Student: The target is a YdaT family toxin protein from Hafnia: MEIKHESIRETLRAWAVETNREYVGGLVAGAYFGLGGTELFMPMSAPTAFHVNQQKLFRWLDSYTPAARQKVRELLPAILKVLPWQRKAKLLRIATREYRLRERAVEFTNSEAKAYVDAFSETVLSAYQVNESRINQPRVFH

The starting nanobody, numbered sequentially, is: QVQLQESGGGLVQAGGSLRLSCAASGSLSSIFFAGWYRQAPGKQREFVAISGSDATAYAGSVKGRFTISRDNAKNTVYLQMNSLEPEDTAVYYCNVYTDGQQYWGQGTQVTVSA

Predicted complex (target, then binder):
Amino acid sequence: MEIKHESIRETLRAWAVETNREYVGGLVAGAYFGLGGTELFMPMSAPTAFHVNQQKLFRWLDSYTPAARQKVRELLPAILKVLPWQRKAKLLRIATREYRLRERAVEFTNSEAKAYVDAFSETVLSAYQVNESRINQPRVFH
Amino acid sequence: QVQLQESGGGLVQAGGSLRLSCAASGSLSSIFFAGWYRQAPGKQREFVAISGSDATAYAGSVKGRFTISRDNAKNTVYLQMNSLEPEDTAVYYCNVYTDGQQYWGQGTQVTVSA
């Protein structure tokens, strides 16, 4: 499975419209540090970190250079960790029809929906770590 | 102007639990981000947890053991620390981000003995 850069950009831009860029950037940076990242963001204890880190994130999202796009790919695990589950489901292209049928038939709760999407995103992240080994056969997009 | 006061630190044996509190006062209408950081002697201040209105993130070293939470009615931020290890020994700082500015508490000492 491959997540396009443009899809990541559109998802984070839509999230920032309903919140703001510093909210999105702060959560992504926090998750990035929580996953052991060190180089991409200013440490959040620094006085200007929230402003600087959102500038970095949205500049990379808007860039078409390979270097900036590689940075966004490096951030993808952090992004998936903090995205609201509805936005994460859309980004991962989870089959909306099957998802809606489960929601209607079983009184799908927000907790169950989040757990389903989180479990699926872990599967995607595992495949992302071995994608150089290749065999690109995403079963989610039949 | 926002003032932060931490409490709940202390001495605890490995495997134990503590709950830190951070009371915010002053002209804070709503907390944009709340966070916890820690600093062990001779080390840089380290990220522990951050909370937005409906999402959180944790340092890998504390994930599954620590939980950040808020009580908006009391304007208070908490850090529940379970399964404490000697490596968790540090001064813990509350942090709040609102109106484009960061605010810091004085810190509270947490000491975990073997």
């Amino acid at each position: 499975m491959e997540i396009k850069h443009e899809s990541i950009r559109e998802t984070l831009r839509a999230w920032a419209v309903e919140t703001n860029r510093e909210y999105v950037g702060g959560l992504v940076a926090g998750a990035y540090f929580g996953l052991g990242g060190t180089e991409l963001f200013m440490p959040m204890s620094a006085p200007t970190a929230f402003h600087v880190n959102q500038q970095k994130l949205f500049r990379w999202l808007d860039s078409y250079t390979p270097a900036a796009r590689q940075k966004v790919r490096e951030l993808l695990p952090a992004i998936l960790k903090v995205l609201p589950w509805q936005r994460k489901a859309k980004l991962l292209r989870i089959a909306t029809r099957e998802y809606r049928l489960r929601e209607r038939a079983v009184e799908f709760t927000n907790s169950e929906a989040k757990a389903y999407v989180d479990a699926f995103s872990e599967t995607v992240l595992s495949a992302y770590q071995v994608n150089e080994s290749r065999i690109n056969q995403p079963r989610v997009f039949h | 102007q926002v003032q932060l006061q931490e409490s709940g630190g202390g001495l605890v044996q490995a495997g134990g639990s503590l709950r830190l509190s951070c009371a915010a006062s002053g002209s804070l209408s709503s907390i944009f981000f709340a966070g916890w950081y820690r600093q062990a002697p001779g080390k840089q201040r380290e990220f522990v947890a951050i909370s937005g209105s409906d999402a959180t993130a944790y340092a890998g070293s504390v994930k599954g053991r620590f939980t950040i939470s808020r009580d908006n009615a009391k304007n208070t931020v908490y850090l529940q620390m379970n399964s404490l290890e000697p490596e968790d020994t540090a001064v813990y700082y509350c942090n709040v981000y609102t109106d484009g500015q960061q605010y810091w508490g004085q810190g509270t000492q947490v000491t975990v003995s073997a």

Tutor: All structures and binding outcomes here are computed, and none has been checked by experiment.

Student: The first variant carries F32->W, D54->M and Y97->R. In the binder, F32 rests against target N20, E22 and Y23, D54 hydrogen-bonds to Y23, and Y97 touches target F50 and hydrogen-bonds to E22. What is the expected effect on binding?

Tutor: It is expected to diminish sharply, and no reliable pose emerges. Disturbing so much around target E22 and Y23 may be the cause, but no single mutation can be blamed. The starting design remains the current lead.

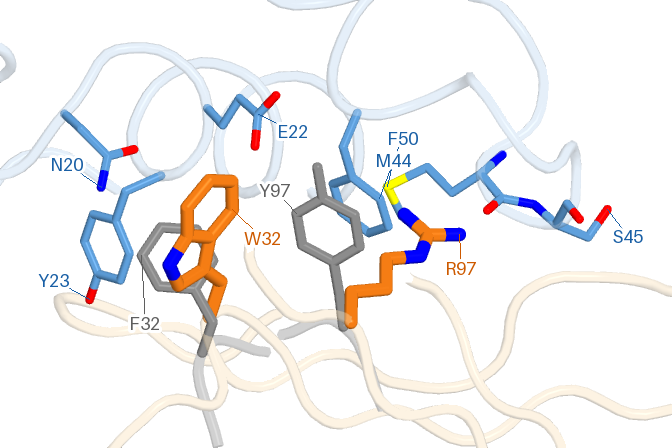
Y97->R and F32->W, overlaid on the earlier pose near target E22, Y23 and F50, with old side chains gray, new ones orange and target residues blue. These views use one predicted model apiece and draw its polar contacts as dashes; the text follows the consensus of the predictions, so the two can differ.

Student: Judge I31->H, S53->D and G100->S together. I31 in CDR1 and G100 in CDR3 have no lasting contact, while S53 in CDR2 hydrogen-bonds to target Y23. Does predicted binding drop?

Tutor: No, it climbs, and this becomes the current lead. H31 hydrogen-bonds to the backbone of target E18 and lies against T19 and Y23. D53 keeps a backbone hydrogen bond to Y23 and packs against it, while S100 hydrogen-bonds to target E22. Added polar contacts along this helix probably help, though this variant cannot divide the credit.

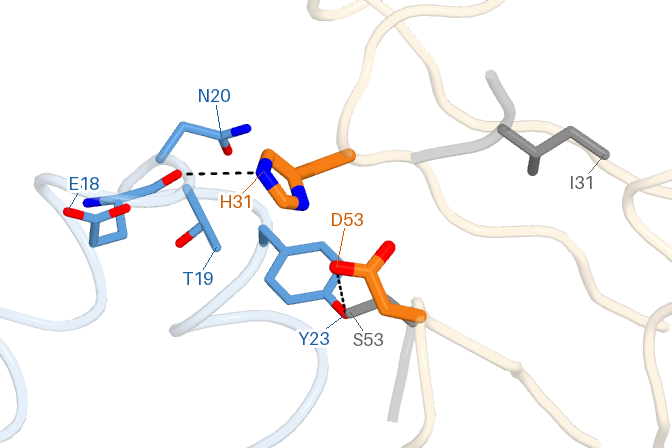
I31->H and S53->D near target E18, T19 and Y23, with the old binder overlaid on the new pose.

Student: Next come H31->Y, A57->Y and Y97->L. H31 holds target E18, T19 and Y23, A57 sits against G30, and Y97 meets E22 and F50. Do they raise, lower or preserve binding?

Tutor: They lower predicted binding greatly, leaving no dependable pose. Tyrosine may be too large where alanine lies close to the target helix, but the other mutations could also be responsible.

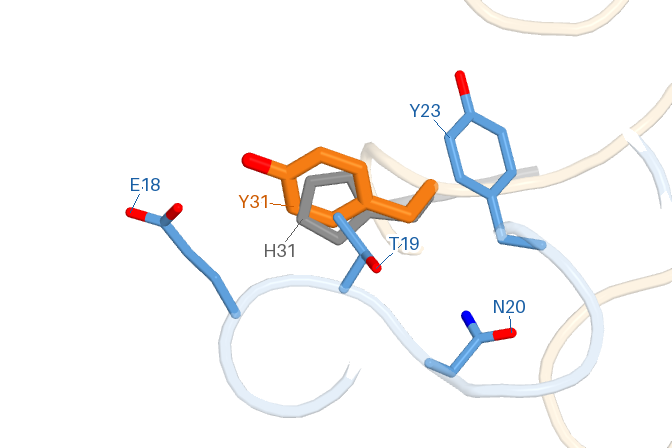
H31->Y beside target E18, T19, N20 and Y23.

Student: Does Y97->H alone enhance binding? That CDR3 tyrosine hydrogen-bonds to target E22 and packs against E22 and F50.

Tutor: No, it reduces predicted binding substantially. Histidine retains those contacts, but binder H31 loses target Y23, and binder Y37 loses its hydrogen bond to the M44 backbone. The cost may lie in those changes elsewhere, since the local contacts don't explain it.

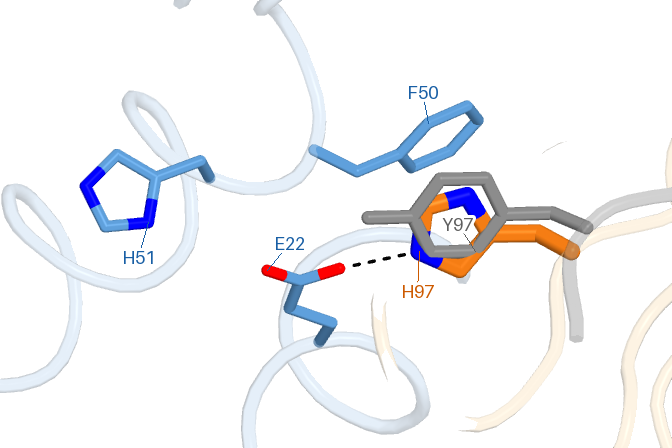
Y97->H beside target E22, F50 and H51.

Student: Tell me whether D54->A affects binding. In the current lead, this CDR2 aspartate only grazes target Y23.

Tutor: It seems to: modelled binding weakens. Alanine grazes Y23 too, so the contacts offer no explanation. Aspartate might support the loop's shape. We keep D54.

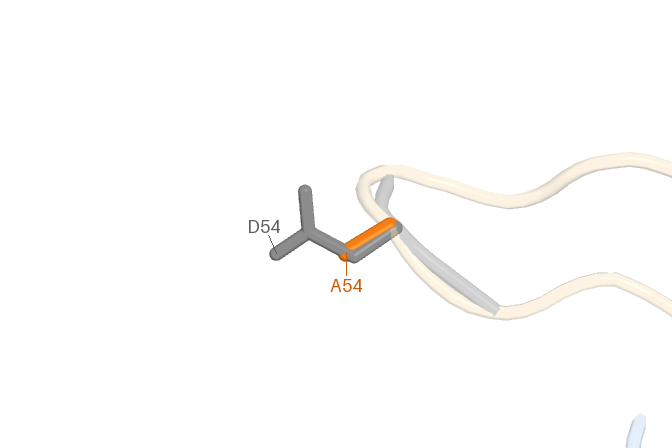
D54->A, with no target residue near enough to be drawn.

Student: What should I expect from Y97->N, replacing the ring that meets target E22 and F50?

Tutor: Binding is expected to diminish greatly. Asparagine touches F50 but loses E22, and the binder's H31 contact with Y23 and Y37 bond to M44 disappear again. This small polar side chain may fill the space poorly.

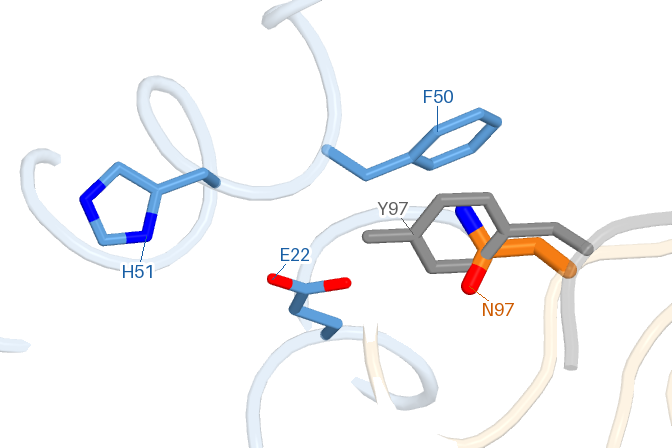
Y97->N near target E22, F50 and H51.

Student: Judge A55->V in CDR2, where alanine nestles against target L27 and V82. Does binding drop?

Tutor: Yes, the prediction drops steeply. Valine touches the same residues, so the contacts leave the reason unclear. A hydrophobic patch ought to suit it, but its branched side chain may crowd the site or strain the loop.

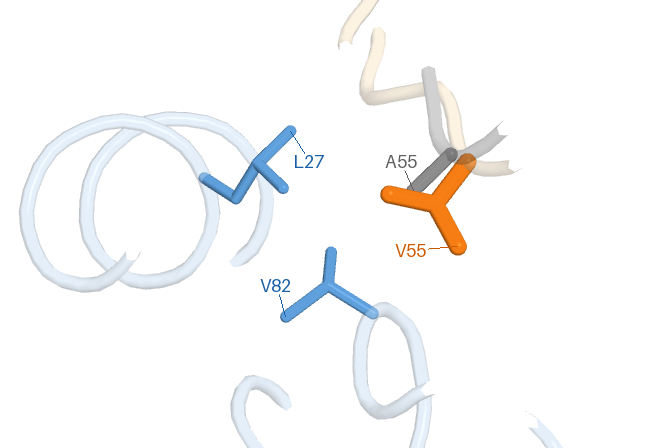
A55->V against target L27 and V82.

Student: Q102 in CDR3 hydrogen-bonds to the backbone of target P47. Does Q102->S raise, lower or preserve binding?

Tutor: It raises predicted binding, and the variant becomes the current lead. Serine makes no persistent contact, and binder Y37 loses its bond to target M44, so the contacts don't account for the gain. Perhaps holding a long, flexible glutamine in place costs more than its hydrogen bond returns.

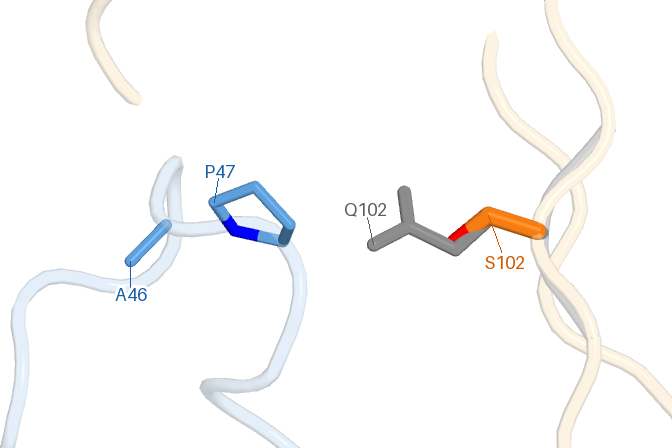
Q102->S near target A46 and P47.

Student: Does F33->V enhance binding? This CDR1 phenylalanine lies across target Y23, G26, L27 and F50.

Tutor: Yes, it enhances predicted binding, so V33 joins the current lead. Valine keeps Y23 and F50 but gives up G26 and L27. Elsewhere, binder I50 gains target G30, A57 gains A31 and W104 gains S45, while some contacts go, including binder F47 with M44. A smaller hydrophobic residue may let the surrounding surface settle more comfortably.

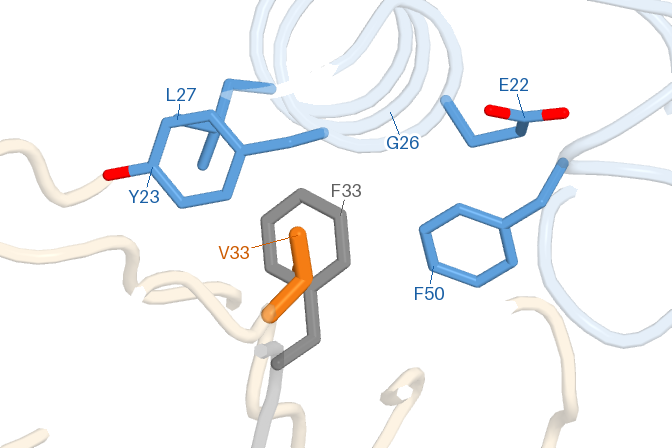
F33->V among target Y23, G26, L27 and F50.

Student: Tell me whether H31->I affects binding. It restores the original residue where histidine bonds to the target E18 backbone and touches T19 and Y23.

Tutor: It seems to: predicted binding weakens greatly. Isoleucine finds no stable contact, the pose shifts, and binder D53 loses its hold on target Y23. This mutation stands alone, so it suggests that histidine anchors the pose with a polar ring that isoleucine cannot mimic.

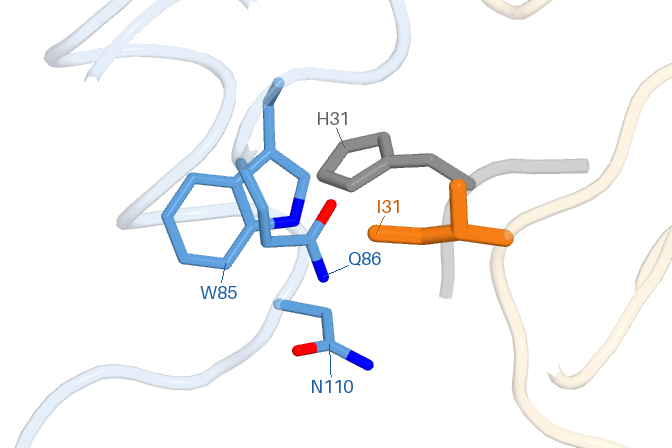
H31->I with the old binder overlaid on the new pose, showing target W85, Q86 and N110.

Student: What is the expected effect of H31->T, V33->P and A57->G? H31 contacts target E18, T19 and Y23, V33 touches Y23 and F50, and A57 touches A31.

Tutor: Binding is expected to diminish sharply. Threonine touches T19 and makes a backbone hydrogen bond to target N20, but misses E18 and Y23. Proline keeps valine's partners, and glycine only brushes G30 and A31. Binder D53 again loses contacts with Y23, which fits an anchoring role for histidine, although proline and glycine could also disturb their loops.

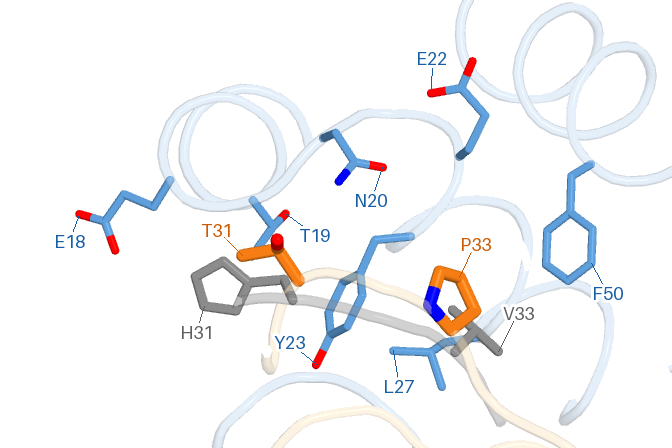
H31->T and V33->P near target E18, T19, N20, Y23 and F50.

Student: Judge I50->D, S51->R and A55->P, all in CDR2. I50 rests on target L27 and G30, S51 skims L27, and A55 touches V82. Does binding drop?

Tutor: Yes, predicted binding falls far, with no trustworthy pose. Charges beside a hydrophobic surface are costly to bury, and proline restricts the backbone, so any of these could contribute.

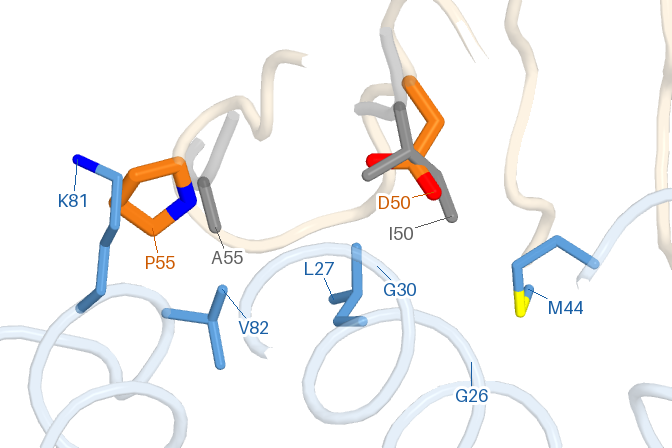
I50->D and A55->P, overlaid on the earlier pose near target L27, G30 and V82.

Student: Now consider F32->N, V33->I and Y97->L. F32 only brushes target Y23, V33 touches Y23 and F50, and Y97 packs against E22 and F50, no longer with a hydrogen bond. Is binding raised, lowered or preserved?

Tutor: It is roughly preserved in the prediction, and the current lead stays. Asparagine still brushes Y23, isoleucine covers Y23, G26 and L27, and leucine keeps tyrosine's partners. Position 97 apparently need not be aromatic here, though the mutations could offset one another.

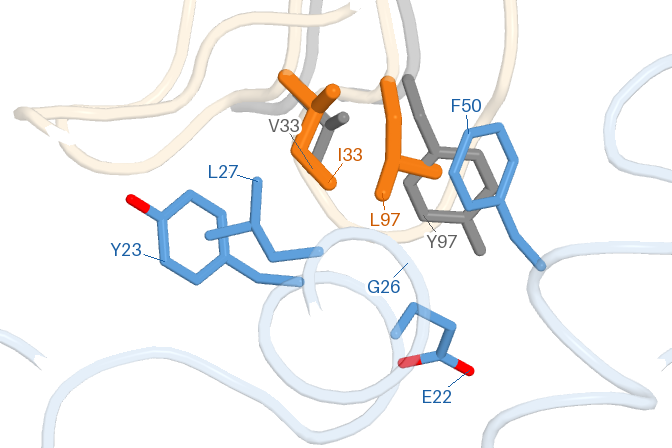
V33->I and Y97->L near target E22, Y23, G26, L27 and F50.

Student: Does Y97->H enhance binding in this newer lead, where tyrosine lies against target E22 and F50?

Tutor: No, predicted binding is essentially unaltered, so Y97 stays. Histidine keeps both contacts and adds a hydrogen bond to E22. The same mutation was very costly before Q102->S and F33->V, so tolerance here seems to depend on the surrounding residues.

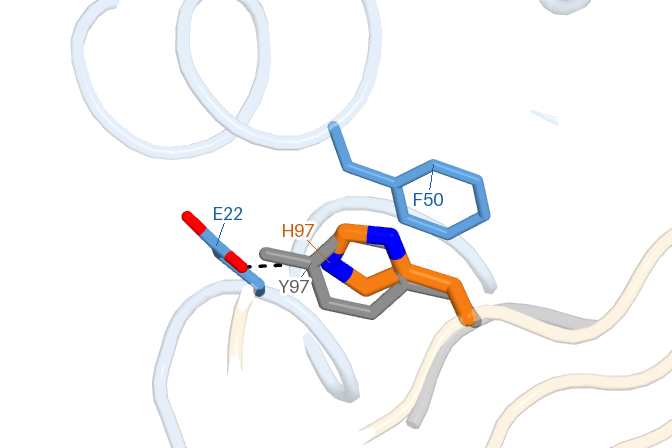
Y97->H beside target E22 and F50.

Student: Tell me whether G52->Q affects binding. This CDR2 glycine makes only faint contact with target Y23 and L27.

Tutor: It seems to: modelled binding weakens drastically, and no convincing pose remains. There may be no room for a side chain, or the loop may need glycine's backbone freedom.

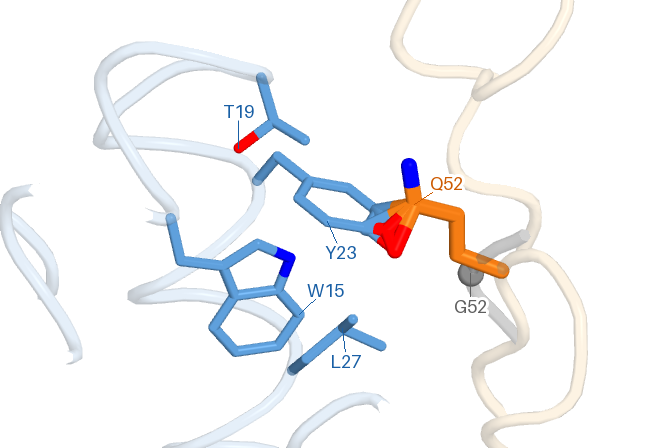
G52->Q near target W15, T19, Y23 and L27.

Student: Which design is best overall, and what does this target want?

Tutor: The best carries I31->H, F33->V, S53->D, G100->S and Q102->S, with a confidently modelled interface and far better predicted binding than the start. Its sequence is: QVQLQESGGGLVQAGGSLRLSCAASGSLSSHFVAGWYRQAPGKQREFVAISGDDATAYAGSVKGRFTISRDNAKNTVYLQMNSLEPEDTAVYYCNVYTDSQSYWGQGTQVTVSA

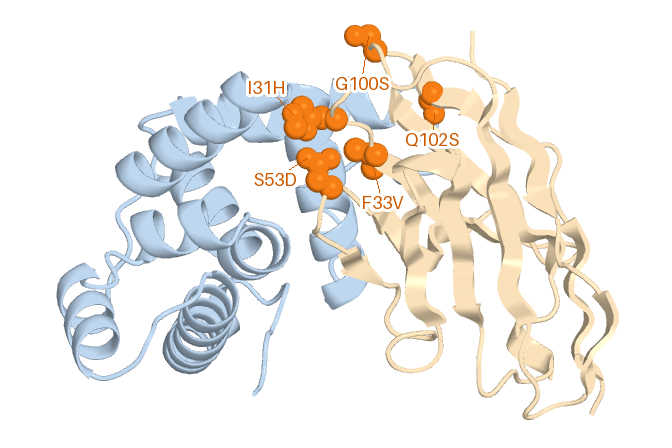
The final complex, with the target pale blue, the binder pale orange and side chains that differ from the start as orange spheres.

Tutor: The predictions favor a binder that surrounds target Y23. Histidine at binder position 31 has the clearest support, reaching Y23, T19 and the E18 backbone. D53 hydrogen-bonds to Y23, though its benefit is never isolated, and a modest hydrophobic residue at 33 bridges Y23 and target F50.

Further along, they favor keeping binder I50 against target L27 and G30, with small residues at 52, 55 and 57. Framework Y37, R45, F47 and W104 complete the interface around target G30, M44 and S45. At binder 97, tyrosine is the safest cover for target E22 and F50, with histidine or leucine tolerated only in the later background. Aspartate is preferred to alanine at 54, and serine to glutamine at 102.

They argue against replacing H31, enlarging G52 or A55, putting asparagine at 97 and, more tentatively, placing charges beside target L27.